# An antibody Fv against an oxidoreductase catalytic domain

We start with an antibody Fv that sits across a loop and the neighboring helices of its target, a pyruvate/ketoisovalerate oxidoreductase catalytic domain-containing protein from unclassified Candidatus Aminicenantes. Every structure and outcome here is a computed prediction, and none comes from an assay.

Target: MKETLEIRWHGRAGQGVVTAAVTLADVLSSEKGKHVQAFPEFGAEKRGAPILAFNRISQKPIRSHSQVYYPDIVVVTDPSLLGLVDISEGAKDDAIFLMNTTFDVPLVRERLNLGKRKIYALDAYSIARHELGRAIPNVPMVAALVKILSLMDLDKFRENIKVSLAKKLRPEVVEMNLRTIDRAFNEVKEG

Starting design: VH: QVQLQQSGPELVRPGASVKISCKASGYDLTGAIFNWVKQRPGQGLEWIGWIESIQGETKYNEKFKGKATLTVDKSSSTAFMQLSSLTSEDSAVYFCATREGPQLGYWGQGTTVTVSS VL: DIVMTQAAFSNPVTLGTSASISCRSSKSAYDSSRGTLLYWYLQRPGQSPQLLIYRASNRASGVPDRFSGSGSGTDFALRISRVEAEDVGVYYCGQSGELRYTFGTGTKLELK

In silico complex, binder last:
């Protein structure tokens, strides 16, 4: 395991990309010995425009506050960004990609020249539309990321989310989020 | 809590078009999915279609393709349905509803459309 | 296309007694990844439909416990214990396979 794991999120402004990174950080920060950052790309924000968010995860205090230039993990939350922006820019040769897409992964690999890097895919919009009744991919994408990186056991992740959400949401809505997490764990696949 | 306010009644001539609205208010409506349901006098409920407010993706009941066109204004959390080439069979109350999970948890008050020569 | 079948009228009931409303789907309402996608709605006179039951047996928020849903596969029932005057209206079952909705024709609950 690398000393510091660096994650770059590609999404669109107003679709909860920064919230996804913050959610991951909040969930992981409950674990002793983990230090997690979450922050947006600094600069201009236009609604609907491509936007970046970042995480750093370490077993030691993190002193850097710079943008993530050389990610270990690239997460794409909106499939319209595939081919629109260079999601591979600066990505390490062994970087892992997690994509919200129904596109054929071998085709995506070829067209975006991703080489032999691991690619995981999930139809996060479909899961969210059905289980949440909202077309927001952030919870299913966070859950998929936790699974593919083995950042937290599923039962522990469910419990942390359940406790956090129960403080402000009705039991029905909490259950919807737990179903979203369970489906994301079941449905994310390496392509 | 989500509340849905629909536009007022419409009296229209055969062959015309009408556009009715459904404005959502309440907590975080990001990504809301608006459904439309038709109810003719003395009849049951008939699903027309839905539209989601992030990508603008739609799904229609085949019966209403070409009849109904769904759009959404993200900035005002307002969904619209246009009904074209109106006939007497289009005279009905039209409801909008949003999801809570897969179920239709919140319903508007309905908009009566009357097609009369 | 899934057809949802209901009788047009329930047997008339006396206030305070129980009622049962049946719904049958032409295909199973069960989806292996999404579960049982069956719902019950009440439309009171002059009002919009109101969700009562989701996923066959779960009461929606604010729905009294005298309403209960049961059934699986193609056969479902809504039961109302201790019927009250406010329960008068038309009850619809519905399903949402592949996020497409179909409704039964509705069953009118009548009082003696």
């Amino acid at each position: 395991m690398k000393e510091t794991l660096e994650i770059r999120w590609h999404g669109r402004a107003g679709q909860g990309v920064v919230t996804a990174a913050v959610t991951l950080a909040d969930v992981l920060s409950s674990e002793k010995g983990k230090h997690v950052q979450a922050f947006p790309e600094f600069g201009a924000e236009k609604r609907g425009a491509p936007i970046l968010a970042f995480n750093r995860i370490s077993q030691k205090p993190i002193r850097s506050h710079s943008q993530v230039y050389y990610p270990d993990i690239v997460v794409v939350t909106d499939p319209s960004l595939l081919g629109l922006v260079d999601i591979s820019e600066g990505a390490k040769d062994d970087a892992i990609f997690l994509m919200n897409t129904t596109f054929d992964v071998p085709l995506v690999r070829e067209r975006l020249n991703l080489g032999k890097r691991k690619i995981y895919a999930l139809d996060a919009y479909s899961i969210a539309r059905h289980e949440l009744g909202r077309a927001i991919p952030n919870v299913p994408m966070v859950a998929a990321l936790v699974k593919i990186l083995s950042l937290m056991d599923l039962d522990k992740f469910r419990e942390n989310i359940k406790v956090s959400l129960a403080k402000k949401l009705r039991p029905e809505v909490v259950e919807m989020n737990l179903r979203t997490i369970d489906r994301a764990f079941n449905e994310v696949k390496e392509g | 809590q989500v509340q849905l306010q629909q536009s007022g009644p419409e009296l229209v001539r055969p062959g015309a078009s009408v556009k009715i609205s459904c404005k959502a208010s309440g907590y975080d409506l990001t990504g809301a999915i608006f459904n439309w349901v038709k109810q003719r006098p003395g009849q049951g409920l008939e699903w027309i279609g839905w539209i989601e407010s992030i990508q603008g993706e739609t799904k229609y009941n085949e019966k209403f393709k070409g009849k109904a066109t769904l759009t959404v204004d993200k900035s005002s959390s307002t969904a619209f349905m246009q009904l074209s080439s109106l006939t007497s069979e289009d005279s009905a109350v039209y409801f909008c509803a949003t999801r809570e999970g897969p179920q239709l948890g919140y319903w508007g008050q309905g908009t009566t459309v009357t097609v009369s020569s | 296309d899934i057809v949802m079948t209901q009788a047009a009228f329930s047997n008339p009931v006396t206030l305070g007694t129980s009622a049962s409303i049946s719904c049958r789907s032409s295909k199973s309402a069960y989806d292996s990844s999404r579960g049982t996608l069956l719902y019950w709605y009440l439309q009171r006179p002059g009002q919009s439909p109101q969700l009562l039951i989701y996923r066959a047996s779960n009461r929606a928020s604010g729905v009294p416990d005298r309403f209960s849903g049961s059934g699986s596969g193609t056969d479902f029932a809504l039961r109302i214990s201790r019927v009250e005057a406010e329960d008068v209206g038309v009850y619809y079952c519905g399903q949402s396979g592949e996020l497409r909705y179909t409704f039964g024709t509705g069953t009118k609950l009548e009082l003696k």

Numbering is sequential along each chain. Heavy CDR-H1 follows the target loop from G133 to I136, while CDR-H2 gathers around target Y125, R129 and A135. CDR-H3 reaches target L132, R170 and M176, and the light chain meets target H130, E131 and R179.

## CDR-H3 beside the target loop

Trial 1 is heavy R99→N, at an arginine that rests against target G133. Introduce it and what you get is an improvement in predicted binding. The asparagine keeps that contact, and light L99 now touches target R129, although heavy P102 and light L37 leave target H130. Shedding a positive charge probably helps on this arginine-rich surface. This design becomes the current lead.

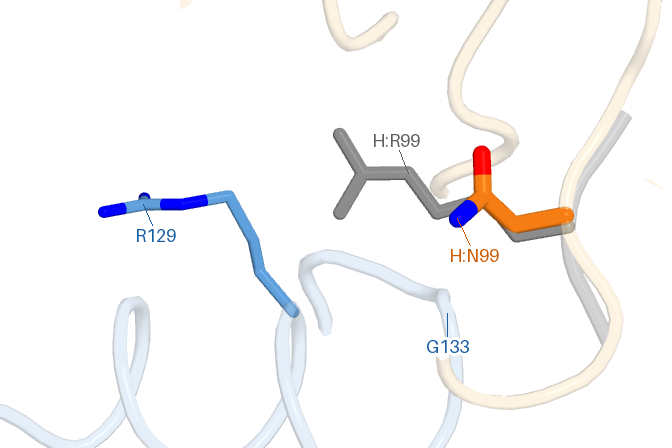
Heavy R99→N near target R129 and G133, with the old side chain gray, the new one orange and target residues blue. Each close-up shows one of several predicted models, with close polar atoms joined by dashes; some don't hold up in repeat predictions, and the text doesn't count them.

Trial 2 is heavy G101→N, where the glycine makes a backbone-to-backbone hydrogen bond with target L132. This greatly destabilizes the modelled complex, and no reliable pose emerges. Such a close approach may leave no room for a side chain, or require backbone angles that favor glycine.

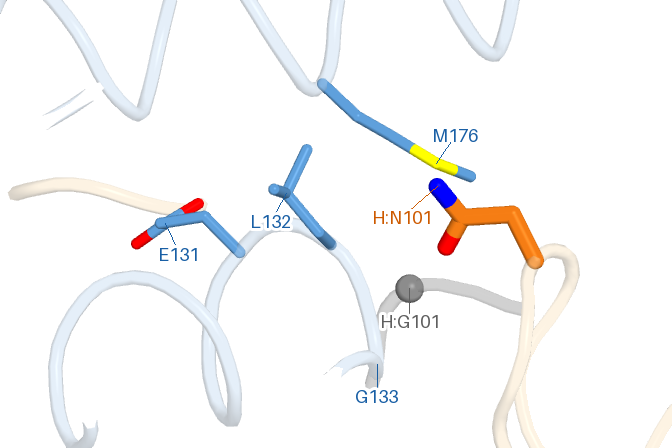
Heavy G101→N laid onto the earlier pose, near target L132, G133 and M176.

## CDR-H1 and CDR-H2

In trial 3, heavy I33→V shortens a side chain lying against target R129 and G133. The prediction marks it as strongly affinity-reducing, with no trustworthy placement for the Fv. Only one carbon is gone, which suggests that isoleucine's full nonpolar reach matters.

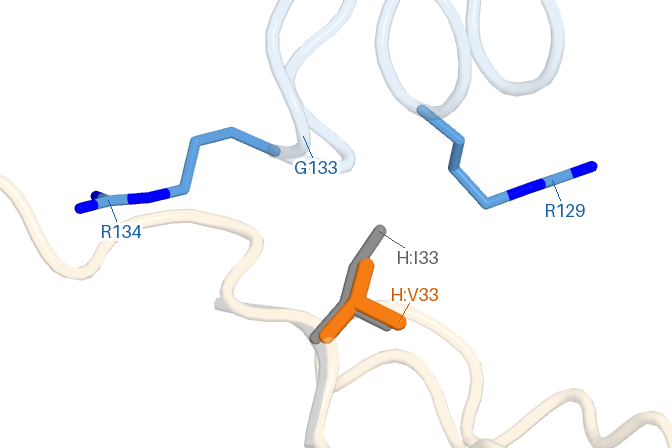
Heavy I33→V laid onto the earlier pose, beside target R129, G133 and R134.

Trial 4 makes two substitutions, heavy E52→G/Q55→Y, at residues touching target A135 and Y125 respectively. The outcome for predicted binding is a steep decline. The tyrosine stays against target Y125 and hydrogen-bonds to it and to target D78. But the glycine holds no steady contact, and heavy I54 loses target Y125 and A135. Lost packing may outweigh the new bonds, though we cannot separate the two substitutions.

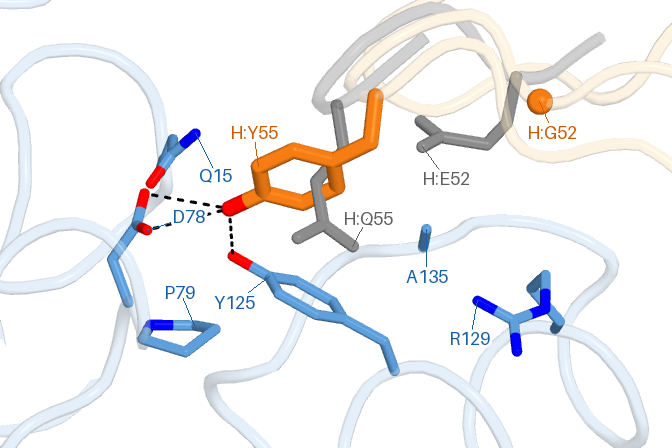
Heavy E52→G/Q55→Y among target D78, Y125, R129 and A135.

Trial 5 is heavy A32→L/E52→D. The alanine only grazes target R134, and the glutamate rests on target A135. In silico, this variant's affinity improves over the current lead. The leucine packs against target R134, while the aspartate keeps target A135 and adds a salt bridge to target R129. That arginine also gains a hydrogen bond from heavy Q55 and packing from heavy E57. Either substitution could be responsible, and we carry both forward.

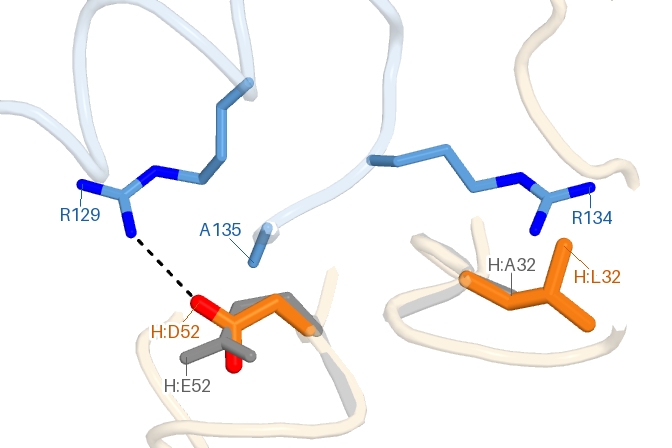
Heavy A32→L/E52→D beside target R129, R134 and A135.

Trial 6, heavy G31→R, replaces a glycine whose backbone hydrogen-bonds to that of target A135. In terms of predicted binding, it is a long step backward, with no dependable pose. A long side chain probably crowds the place where the two backbones meet.

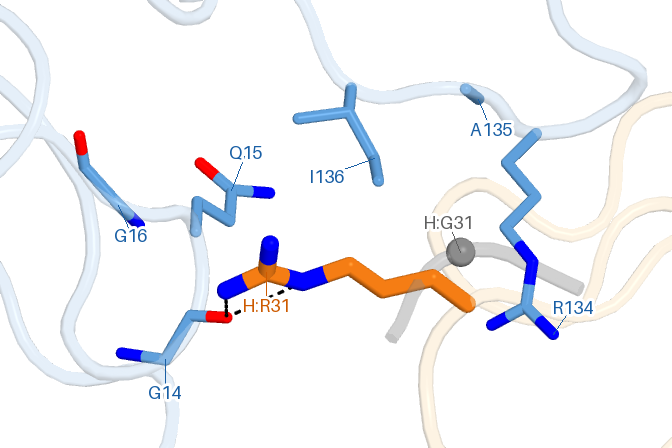
Heavy G31→R near target Q15, R134, A135 and I136.

## Around target L132 to R134

Trial 7 combines heavy G101→S with light R55→K. The glycine pairs with the backbone of target L132, and the arginine leans on target R179 despite their shared charge. Introduce both and you get a sharp decline in predicted binding. The serine touches target M176 but loses the backbone bond, while the lysine keeps the repulsion without the packing. Given trial 2, I suspect the glycine's loss, though the lysine may contribute.

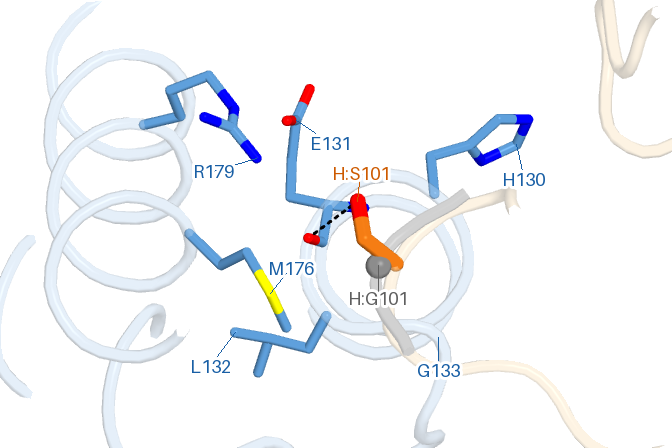
Heavy G101→S near target L132, G133 and M176.

Trial 8 is heavy I33→E, at the isoleucine that now contacts target R129, G133 and R134. The substitution severely destabilizes the predicted complex, leaving no credible pose. An acid looks attractive between two arginines, but this position seems to need nonpolar packing against their stalks.

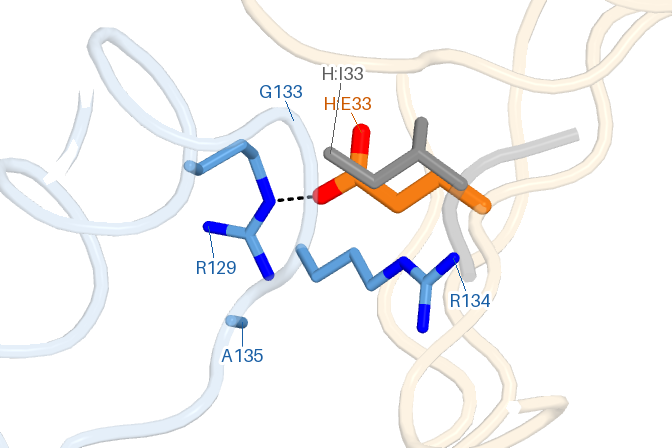
Heavy I33→E beside target R129, G133 and R134.

## The edges of the site

Trial 9, heavy Y106→L, changes a tyrosine that just brushes target R170. We can label it roughly affinity-neutral in the prediction. The leucine makes no lasting contact, and presumably there was little to lose. We keep the tyrosine.

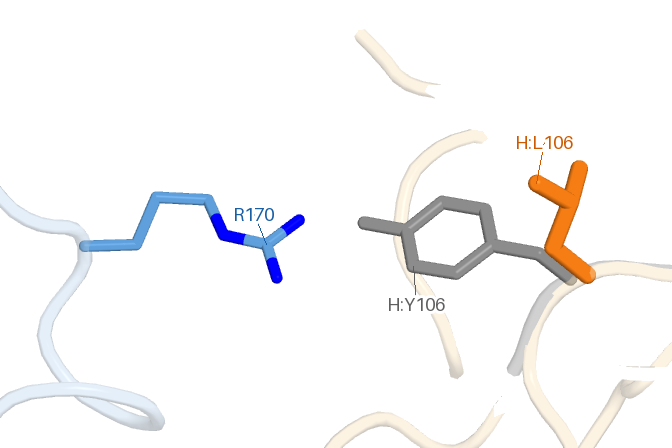
Heavy Y106→L near target R170.

In trial 10, heavy L32→F replaces the leucine lying along target R134. Predicted binding declines. The ring touches the same arginine, so the contacts alone do not explain this. Perhaps leucine's more adaptable shape fits better.

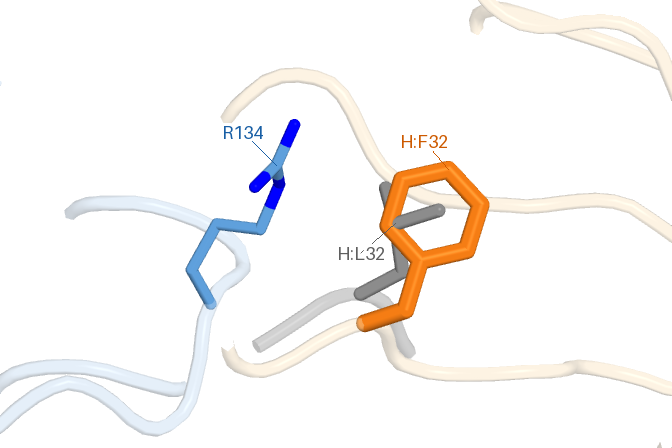
Heavy L32→F beside target R134.

Trial 11 pairs heavy G105→R with light S33→K. The glycine has no steady target contact, and the serine skims target R179. Computed affinity improves over the current lead. The new arginine sits near the like charge of target R170, and the lysine only grazes target E131, R183 and E187. Heavy E100 gains packing on target V173, while light R34 loses a salt bridge to target E131. These contacts offer no clear explanation, and neither substitution is tested alone. Both join the current lead.

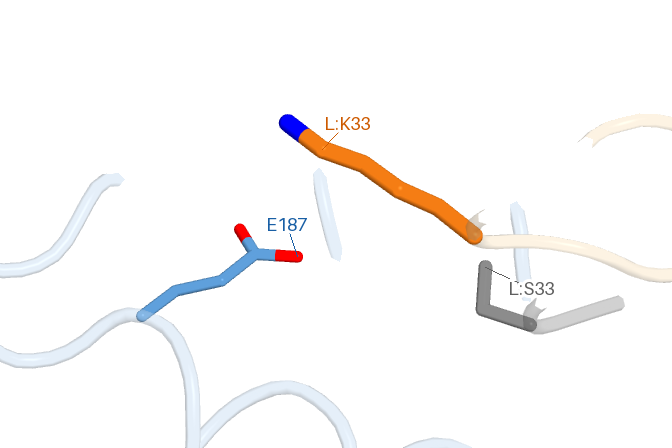
Light S33→K near target E187.

Trial 12 is heavy I54→E, where the isoleucine lies against target Q15, Y125 and A135. For predicted binding, this is neither a clear gain nor a clear loss. The glutamate touches and hydrogen-bonds to target Q15, but approaches the acidic target D78. Heavy Q55 trades its bond to target R129 for bonds to target D78 and Y125, and light Y54 meets target E172. Gains and losses plausibly cancel, and the isoleucine stays.

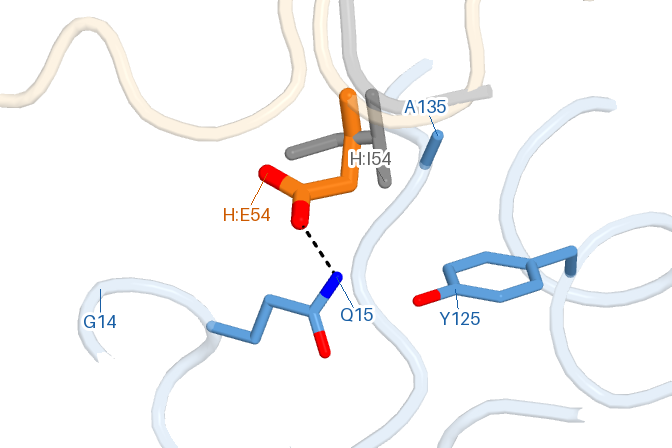
Heavy I54→E among target Q15, Y125 and A135.

## Across the heavy and light chains

Trial 13 is heavy I33→E with light R34→W. The isoleucine contacts target R129, G133 and R134, while the arginine rests on target H130, close to the positive target R183. Together they bring a decline in predicted binding. The glutamate forms a salt bridge with target R129. The tryptophan spreads over target I127, H130, E131 and R183, hydrogen-bonding to the histidine. Despite further new contacts, heavy G31 loses its backbone bond to target A135, and heavy D52 loses its packing there. The drop is milder than in trial 8, so the tryptophan may compensate, but the current lead has also changed since then.

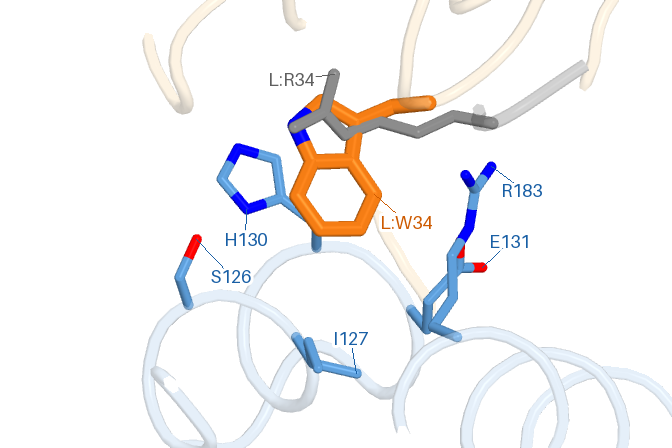
Light R34→W against target I127, H130, E131 and R183.

Trial 14 combines heavy G31→K with light R34→H, replacing the glycine bonded to target A135 and the arginine on target H130. The pair strongly destabilizes the modelled complex. The histidine keeps target H130 and hydrogen-bonds to target R179 and R183. The lysine reaches the backbone of target G14 and touches target I136, but the bond to target A135 disappears. Heavy T30, L32 and D52 also lose packing along that loop. Together with trial 6, this points toward the glycine's loss, without clearing the histidine.

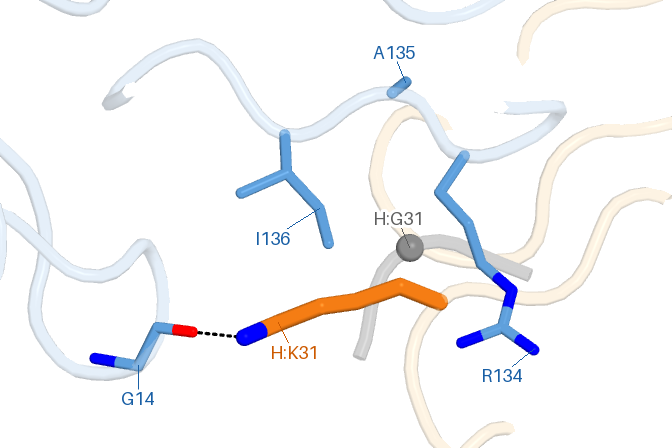
Heavy G31→K near target G14, A135 and I136.

Trial 15 is heavy G101→W with light S61→K. The glycine bonds to the backbone of target L132, and the serine lightly touches target R170 and E172. The prediction marks the pair as strongly affinity-reducing and yields no convincing pose. Tryptophan likely cannot fit where smaller replacements already fare badly, and the lysine's role is unknown.

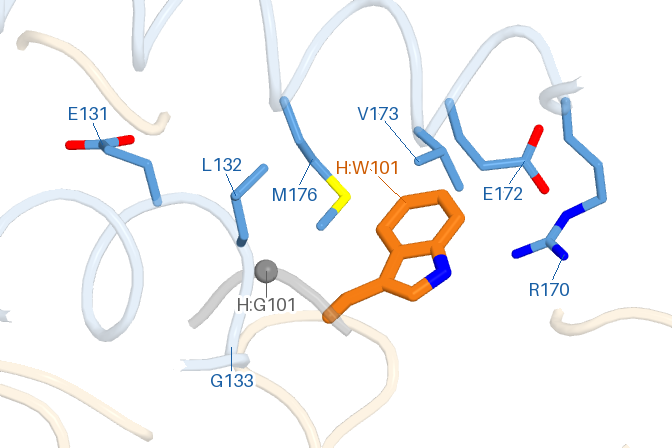
Heavy G101→W near target L132, G133 and M176.

## The whole interface

The best design comes from trial 11 and carries heavy A32→L/E52→D/R99→N/G105→R and light S33→K. Its predicted binding is far better than that of the starting design, and its interface is modelled with confidence.

Final design: VH: QVQLQQSGPELVRPGASVKISCKASGYDLTGLIFNWVKQRPGQGLEWIGWIDSIQGETKYNEKFKGKATLTVDKSSSTAFMQLSSLTSEDSAVYFCATNEGPQLRYWGQGTTVTVSS VL: DIVMTQAAFSNPVTLGTSASISCRSSKSAYDSKRGTLLYWYLQRPGQSPQLLIYRASNRASGVPDRFSGSGSGTDFALRISRVEAEDVGVYYCGQSGELRYTFGTGTKLELK

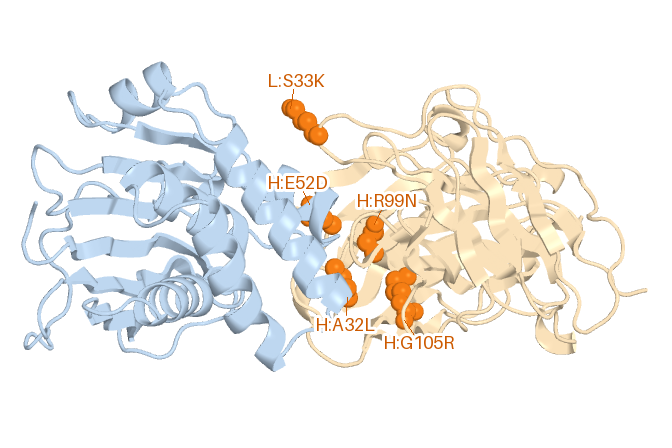
The final complex, with the target pale blue, the binder pale orange and side chains that differ from the start as orange spheres.

So what does this target want? The predictions favor a close backbone fit, with glycine at heavy 31 and 101 pairing with target A135 and L132. They favor isoleucine at heavy 33 against target R129, G133 and R134, leucine over phenylalanine at heavy 32, and neutral asparagine over arginine at heavy 99.

Acids appear useful where they form salt bridges alongside that packing: heavy D28 with target R134, heavy D52 with target R129, and heavy E100 with target R170. The evidence is softer here, since D52 arrives with a partner and the other two are never varied. Heavy R105 and light K33 are supported only as a pair, while heavy 54 and 106 tolerate the alternatives tried.

The predictions argue against adding a side chain at either backbone-pairing glycine, shortening or charging heavy I33, and giving up the fit along the target loop in exchange for new contacts elsewhere.